# Fitting a nanobody to a bacterial VOC domain

Let's begin with a phenylalanine. It sits on a strand of our target, a bacterial VOC domain-containing protein, and side chains from all three binding loops of our nanobody gather around it. Everything we say about binding here is judged from computed structures and computed assessments of their interfaces, with nothing measured.

Here is the target: MSDTTTAATAITGVDATFYLVQDFRRAKAYWCDVMGLTPTLEGDQSVEFTLNDGATFGLYHMSDDSFHASGGVMFTVADVREAVTMYRDRGARIDEEVLDTPFCLMAFGEDTEGNTFILHQRK

And here is the starting nanobody: QVQLVESGGGLVRTGGSLRLSCAASGSLTGSVIYKWYRQAPGLQREWIATIASKLGIFYASSVEGRFTGSRENEETVYLYLNNLEPEDTAVYYCEVYVFSPDRSYWGQGTQVTVSS

Co-folded model of the target and the binder:
């Protein structure tokens, strides 16, 4: 059993998804005021949001040298079409066109840092 | 100011293949999304593919498995059309959506004609 993953070494979960941000104040304002998230843990250059399903989403400024805009976060919303309208009315950077695929509805957005995301509704 | 030019259309037999190109000129800054549409005579424009850079590539069910999108760089994307059928006959359009300033740009289209 020495080669076998143990309880102490096993990956047992995902503690957070996150974006790196270049301008922390700007990014936090976007995700809080435009996207409507409420901080659950705050630092000088970091913020985490615990979403309704218990998942943690975070924004971190580590250093100017470490910044790289990324993508890949797919946020669940109950009604993508209504969400797109509502968030765009608040100033969100979201393409108004909702993609209707066989498996889902989705819309594409970005934050102030160039990080891209999906609003997603399973069919 | 951004201008898009589609190319690569033409006449092809059933079962054939084509590669469409969409090239943007001008300054594209920040994140963008490229989209492919087609419009057959007398029909509404149909979304067929979206190339969302960091987020992936998505297809309409009517073309999934036969068409493949790709991105060469920030200014150029392709659409590979395989196993073409006569119902794929249409003018194919490229759009680029720019998040800031929340604007789309369209090409003039390229004709694809699939013969029996």
């Amino acid at each position: 059993m020495s080669d076998t993953t143990t309880a102490a070494t096993a990956i047992t979960g995902v503690d957070a998804t996150f974006y790196l941000v270049q301008d922390f104040r700007r990014a936090k304002a976007y995700w809080c005021d435009v996207m409507g998230l409420t901080p659950t843990l705050e630092g000088d250059q970091s913020v985490e949001f615990t979403l309704n399903d218990g998942a943690t989403f975070g924004l971190y400024h580590m250093s100017d040298d470490s910044f790289h805009a990324s993508g890949g976060v797919m946020f669940t919303v109950a009604d993508v079409r209504e969400a797109v309208t509502m968030y765009r009315d608040r100033g969100a950077r979201i393409d108004e066109e909702v993609l209707d695929t066989p498996f889902c509805l989705m819309a594409f957005g970005e934050d102030t840092e160039g990080n891209t995301f999906i609003l997603h509704q399973r069919k | 100011q951004v201008q898009l030019v589609e190319s690569g259309g033409g006449l092809v037999r059933t079962g054939g293949s084509l590669r469409l190109s969409c090239a943007a000129s001008g300054s594209l800054t920040g994140s963008v999304i490229y989209k492919w549409y087609r419009q057959a005579p007398g029909l509404q424009r149909e979304w067929i593919a979206t190339i969302a850079s960091k987020l992936g590539i998505f297809y309409a069910s009517s073309v999934e498995g036969r068409f493949t999108g790709s991105r060469e760089n920030e200014e150029t994307v392709y659409l590979y059309l395989n196993n073409l059928e006569p119902e794929d006959t249409a003018v194919y359009y490229c759009e680029v959506y720019v998040f800031s300033p929340d604007r789309s740009y369209w090409g003039q289209g390229t004709q694809v004609t699939v013969s029996s």

We number sequentially along each chain, without an antibody numbering scheme. That phenylalanine is target Phe108, and its neighbours include hydrophobic Leu99 and Met106, acidic Asp95, Glu97 and Glu110, and basic Arg88 and Arg93. Every edit is made in the binder, on the best design so far, which we call the template.

## 1. A52P and S100R

Together, A52P and S100R make predicted binding stronger. In CDR2, proline keeps alanine's contact with target Phe108, and neighbouring Ser53 gains a backbone hydrogen bond to target Thr116, perhaps because proline restrains the loop. Binder Thr50 lets go of target Leu99, and binder Leu55 of target Phe117. In CDR3, arginine lies against target Arg93, which serine only grazed, despite their like charges. We cannot divide the credit, and both edits enter the template.

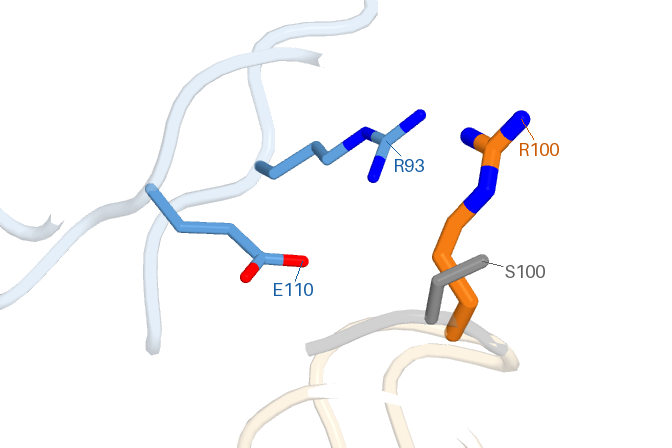
S100R beside target Arg93 and Glu110, with the old side chain gray, the new one orange and target residues blue. Throughout, dashed lines are the polar contacts of just the one model drawn; the description keeps to bonds found in a majority of the models.

## 2. F99L and R100Q

Should F99L and R100Q be made, recognition of the target is predicted to deteriorate sharply. The template's Phe99, in CDR3, spreads across target Arg93, Ile94, Phe108, Gly109 and Glu110. Leucine may be too small to cover that patch, while glutamine replaces the arginine resting on Arg93. The model finds no dependable placement for this variant.

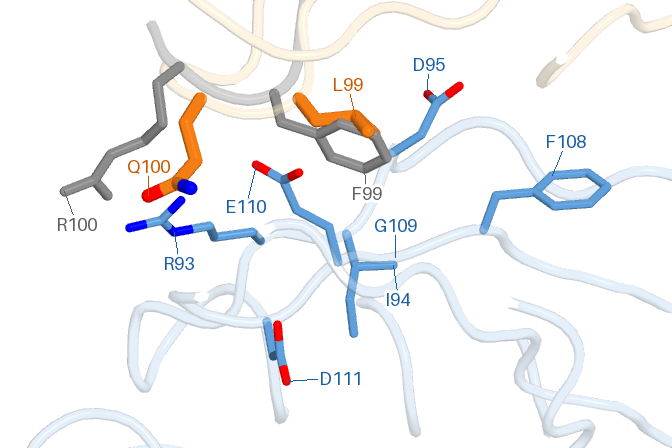
F99L and R100Q laid onto the template's pose, near target Arg93, Ile94, Phe108 and Glu110.

## 3. S53H and Y97N

Given S53H and Y97N, the variant is expected to fall far short of the template in binding. Histidine adds bulk where the CDR2 backbone bonds to target Thr116, and asparagine removes the CDR3 ring lying against target Asp95. Either could matter, but the docking is too uncertain to show new contacts.

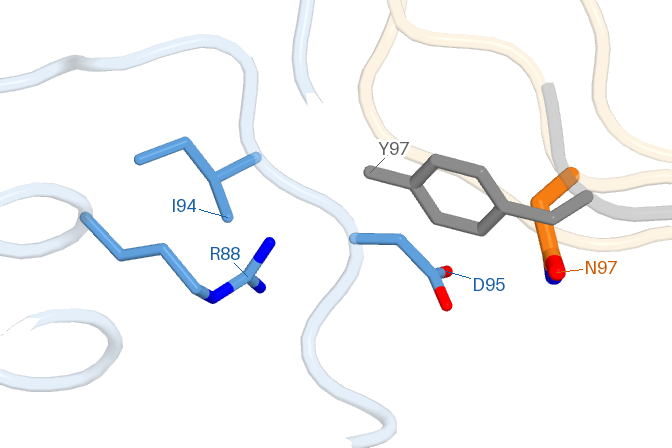
Y97N with target Arg88, Ile94 and Asp95.

## 4. I33K, F58K and R100D

In this model, I33K, F58K and R100D appear to leave the binder much worse at binding. Ile33 in CDR1 and Phe58 in CDR2 both touch target Phe108, and Phe58 also covers target Leu99 and Met106. Burying lysines there would probably be costly. Aspartate might seem a natural partner for target Arg93, but no reliable complex emerges to test that idea.

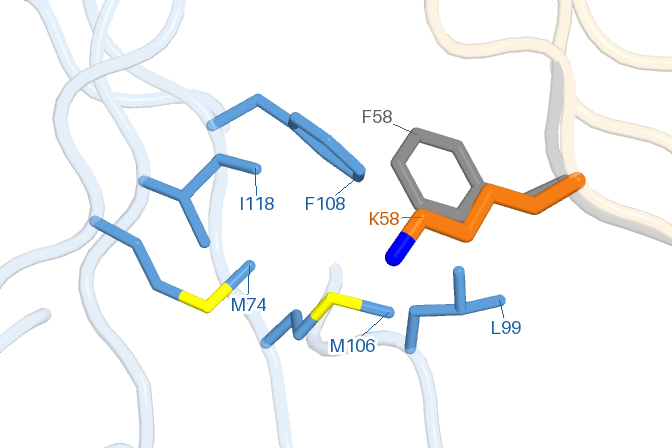
F58K laid onto the template's pose, among target Leu99, Met106 and Phe108.

## 5. F58W and E95G

Honestly, the F58W and E95G mutant looks like a wash in the prediction. Tryptophan covers the same target residues as phenylalanine: Leu99, Met106 and Phe108. Glycine removes a CDR3 negative charge close to target Glu97, which ought to relieve repulsion. Elsewhere, binder Thr50 and Ser61 gain contact with target Leu99 and Pro102, while Ser53 loses its hydrogen bond and Lys54 leaves target Ala69. Gains and losses may cancel, and we keep the template.

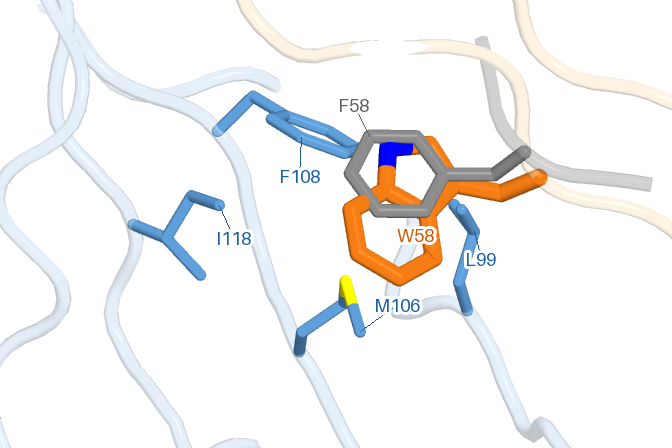
F58W against target Leu99, Met106, Phe108 and Ile118.

## 6. L55Y and D102W

L55Y with D102W makes predicted binding far weaker. Leu55, in CDR2, nestles against target Gly71, Phe108, Thr116 and Ile118, where tyrosine's hydroxyl may lack a partner. Tryptophan, meanwhile, cannot replace the salt bridge from CDR3 Asp102 to target Arg88. With no trustworthy pose, both explanations remain inferences.

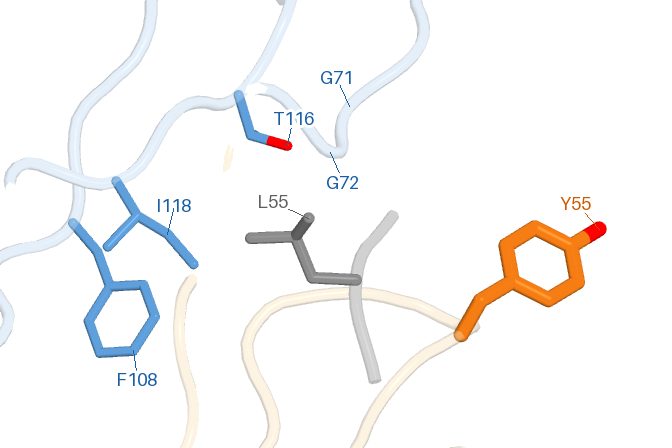
L55Y laid onto the template's pose, near target Gly71, Phe108, Thr116 and Ile118.

## 7. E95H and Y97E

Should E95H and Y97E be made, modelled recognition will deteriorate badly. Histidine removes the like charge near target Glu97, but glutamate puts a new one where Tyr97 meets target Asp95. We may simply have moved the repulsion and lost a ring as well. The model cannot settle on a binding mode.

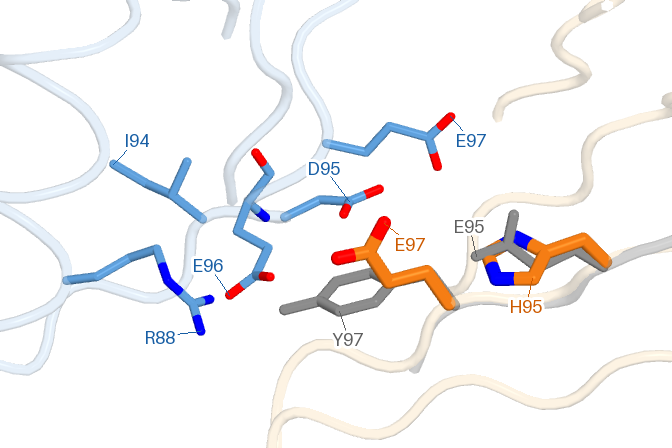
Y97E and E95H laid onto the template's pose, near target Ile94, Asp95 and Glu97.

## 8. S31K, S53N and R100H

Given S31K, S53N and R100H, we expect binding well below the template's. In CDR1, lysine trades serine's hydrogen bond to target Glu110 for contact with target Thr116, forming no salt bridge. Asn53 loses the backbone bond to Thr116, while His100 still touches target Arg93. Binder Thr50 shifts from target Phe108 to Leu99, and Lys54 leaves target Ala69 and Ser70, suggesting that CDR2 has slipped.

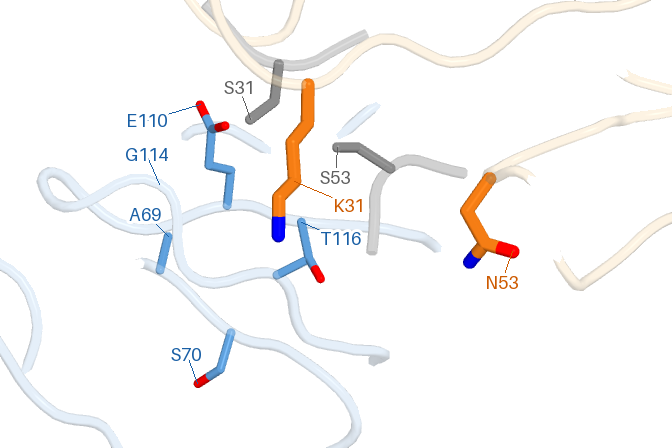
S31K and S53N near target Ala69, Ser70, Glu110 and Thr116.

## 9. S31W and Y97I

In this model, S31W and Y97I appear to leave a far poorer binder, with no convincing pose. Tryptophan puts a large ring where a small serine bonds to target Glu110, and may crowd that spot. Branched isoleucine probably cannot reproduce tyrosine's flat contact with target Asp95.

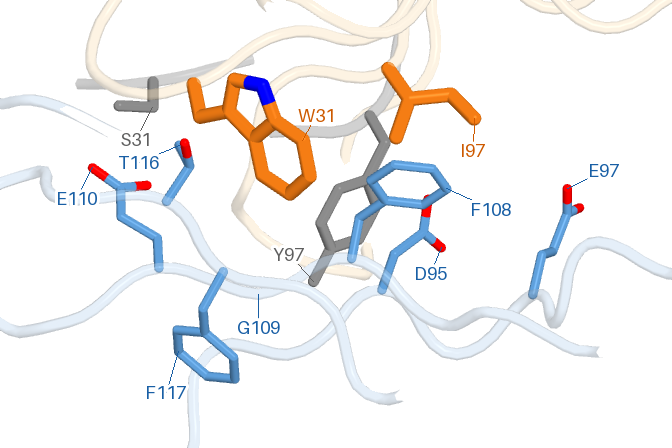
S31W and Y97I with target Asp95, Phe108, Glu110 and Thr116.

## 10. Y97F and F99H

Frankly, the Y97F and F99H mutant looks like a big step backward in predicted binding. Both positions keep a ring, yet the placement becomes uncertain. Position 97 loses its hydroxyl near target Asp95, and position 99 becomes smaller and more polar against target Ile94 and Phe108. Aromatic character alone seems insufficient at one or both positions.

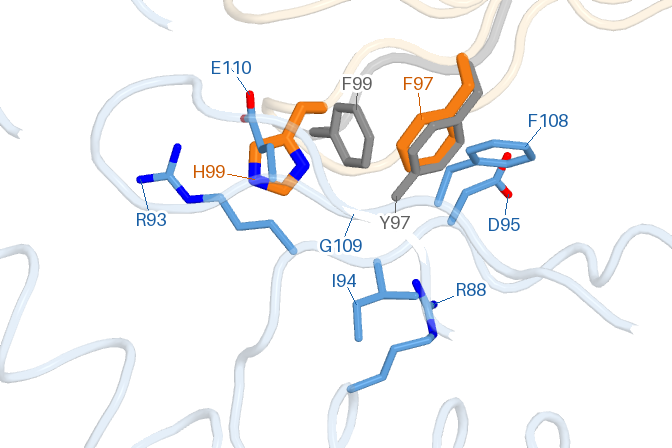
F99H and Y97F laid onto the template's pose, near target Arg93, Ile94, Asp95 and Phe108.

## 11. R100S and D102T

R100S and D102T make computed binding much weaker, and leave the pose in doubt. Serine restores the starting residue, giving up arginine's contact with target Arg93. Uncharged threonine cannot form a salt bridge to target Arg88. Since the starting design docks with Ser100, the lost bridge is the likelier suspect, though it is not tested alone.

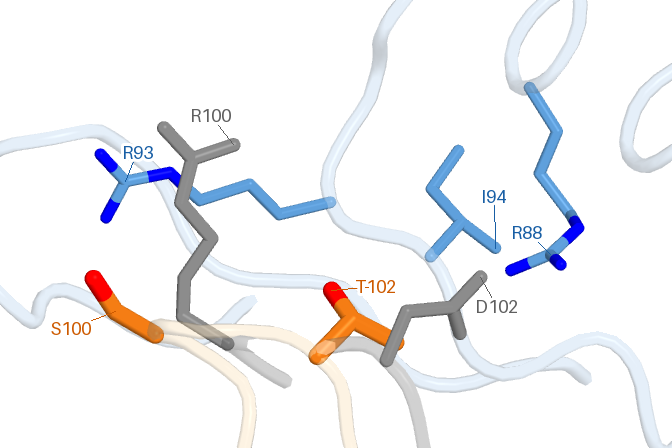
R100S and D102T near target Arg88, Arg93 and Ile94.

## 12. S53P, F58V and D102Y

Should S53P, F58V and D102Y be made, predicted recognition will deteriorate steeply. Proline constrains the backbone that bonds to target Thr116, valine offers less cover for target Leu99, Met106 and Phe108, and tyrosine removes the charge facing target Arg88. No credible complex remains to separate these effects.

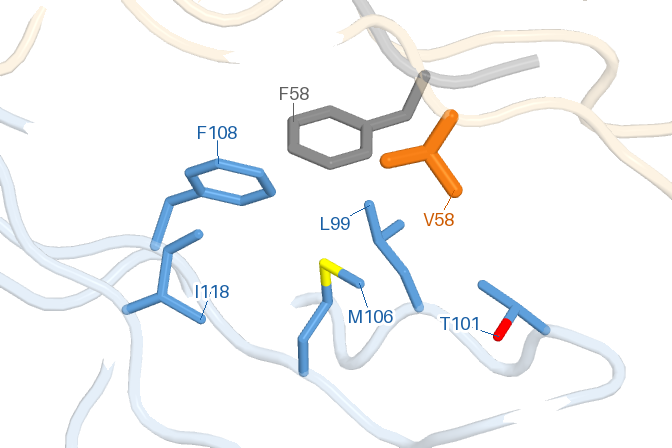
F58V with target Leu99, Met106 and Phe108.

## 13. S31F, S53N and L55F

Given S31F, S53N and L55F, the variant is expected to trail the template by a wide margin. Phe31 cannot keep serine's hydrogen bond to target Glu110, asparagine at 53 has already accompanied a lost bond to target Thr116, and Phe55 needs more room near target Ile118. The docking is unreliable, so we cannot assign blame.

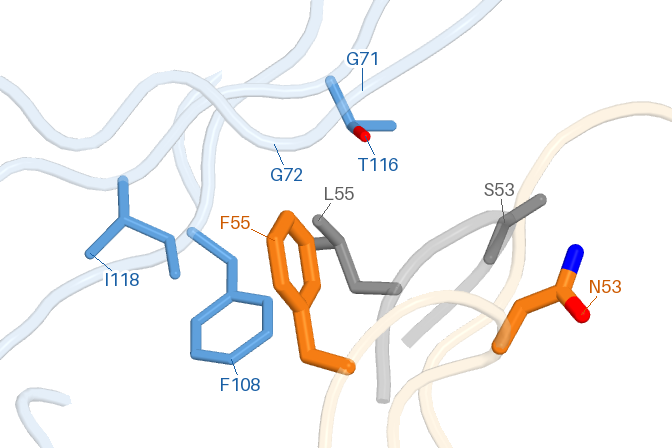
L55F and S53N near target Gly71, Phe108, Thr116 and Ile118.

## 14. L55F and G56P

In this model, L55F and G56P appear to leave the binder better at binding. Phe55 keeps target Thr116 and Ile118, gives up Gly71 and Phe108, and reaches Gly72 and Phe117. Position 56 makes no lasting contact before or after, so proline may act by shaping CDR2. Notice that L55F also appears in design 13: an edit's company matters. Both edits join the template.

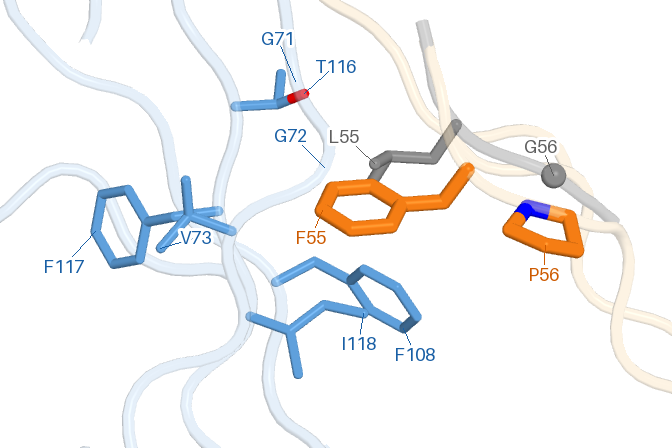
L55F and G56P beside target Gly72, Thr116, Phe117 and Ile118.

## 15. S31P, I33V and K54G

Honestly, the S31P, I33V and K54G mutant looks like an improvement in predicted binding. Pro31 exchanges the hydrogen bond for compact packing against target Glu110, Gly114 and Thr116, and Val33 still touches target Phe108. In CDR2, glycine gives up lysine's hold on target Ala69, Ser70 and Gly71, only brushing the surface.

Less bulk may let the binder settle closer: its Phe55 now reaches target Val73, and its Tyr97 lies against target Ile94 and hydrogen-bonds to that residue's backbone. We carry all three edits forward.

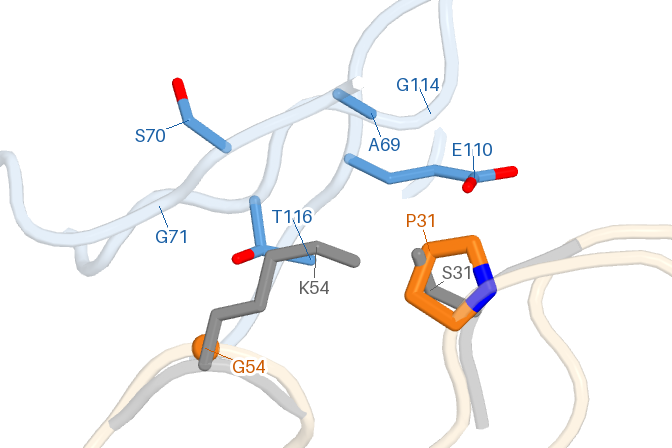
K54G and S31P near target Ala69, Ser70, Gly71, Glu110, Gly114 and Thr116.

## 16. Y97L and D102L

Y97L and D102L make predicted binding far weaker. Leu97 still touches target Asp95 but loses both the contact and the hydrogen bond with target Ile94. Leu102 swaps the Arg88 salt bridge for packing against target Arg93 and Ile94, while binder Phe99 comes off Ile94. Binder Arg100 gains a salt bridge to target Glu110, apparently too little to compensate.

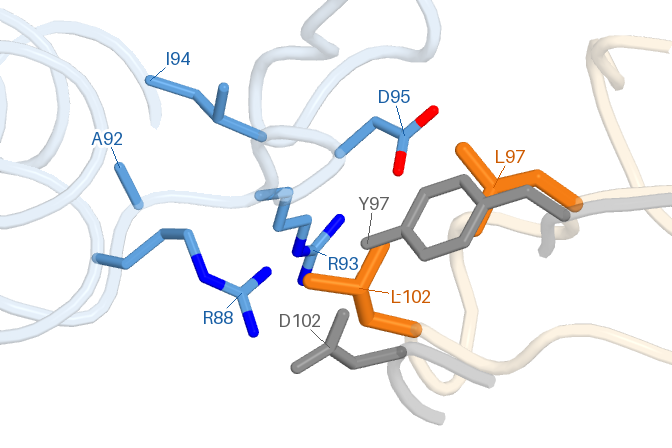
D102L and Y97L near target Arg88, Arg93, Ile94 and Asp95.

## 17. S53T and F99Q

Should S53T and F99Q be made, computed recognition will deteriorate greatly. Thr53 keeps the backbone bond to target Thr116 and adds packing there. Gln99 retains target Arg93, Gly109 and Glu110 but loses hydrophobic Ile94 and Phe108. That points toward the missing ring, although the edits are not separated.

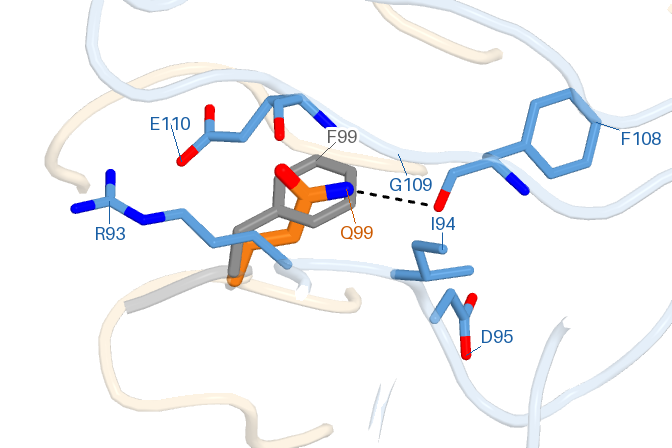
F99Q with target Arg93, Ile94, Phe108, Gly109 and Glu110.

## 18. E95Y, F99N and D102W

Given E95Y, F99N and D102W, we expect binding to fall far short of the template's. Tyrosine removes the like charge near target Glu97, but small, polar asparagine replaces the ring on target Ile94 and Phe108, and tryptophan forfeits the bridge to target Arg88. These losses plausibly dominate, though the model offers no secure pose.

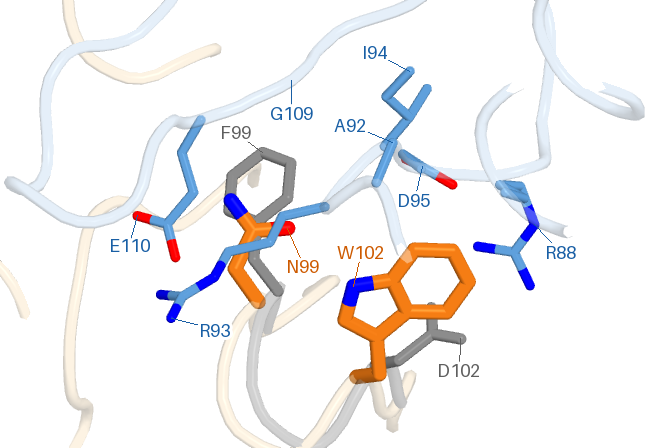
F99N and D102W laid onto the template's pose, near target Arg88, Arg93, Ile94 and Glu110.

## What this target wants

Design 15 is our overall best, carrying S31P, I33V, A52P, K54G, L55F, G56P and S100R. Its interface is confidently modelled, and its predicted binding is far better than the start's.

Here is its sequence: QVQLVESGGGLVRTGGSLRLSCAASGSLTGPVVYKWYRQAPGLQREWIATIPSGFPIFYASSVEGRFTGSRENEETVYLYLNNLEPEDTAVYYCEVYVFRPDRSYWGQGTQVTVSS

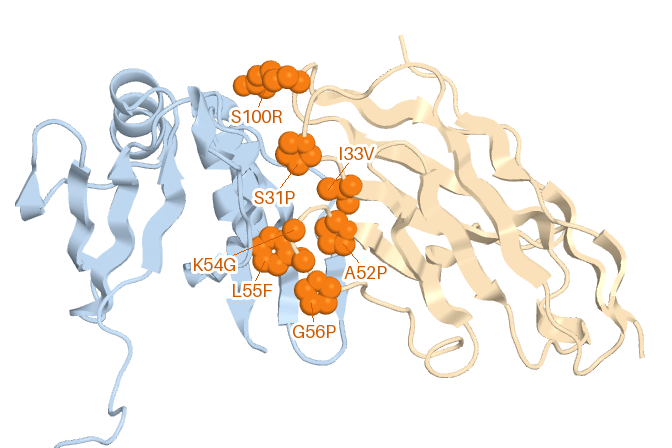
The whole final complex, with the target pale blue, the binder pale orange and side chains that differ from the start as orange spheres.

The predictions favor hydrophobic cover for target Phe108, supplied by binder Val33, Thr50, Pro52, Phe58 and Phe99. Position 58 seems to want a large ring, and Phe55 suits the target strand from Thr116 to Ile118. They also favor compact residues at binder positions 31, 53 and 54, with prolines at 31, 52 and 56, though no edit is tested alone.

In CDR3, they favor Tyr97 and Phe99 against target Ile94, and Asp102 opposite target Arg88. Every design replacing one of these fares far worse. The binder's Lys35 bridges target Asp95 and Glu97, its Tyr37 bonds to Glu97, and its Trp47 rests on target Leu99, but these are never varied.

Finally, the predictions argue against charge on the hydrophobic patch, bulky residues at 31, and stripping the ring from 97 or 99. Nor need every like charge go: binder Glu95 and Arg100 remain beside target Glu97 and Arg93 in the design predicted to bind best.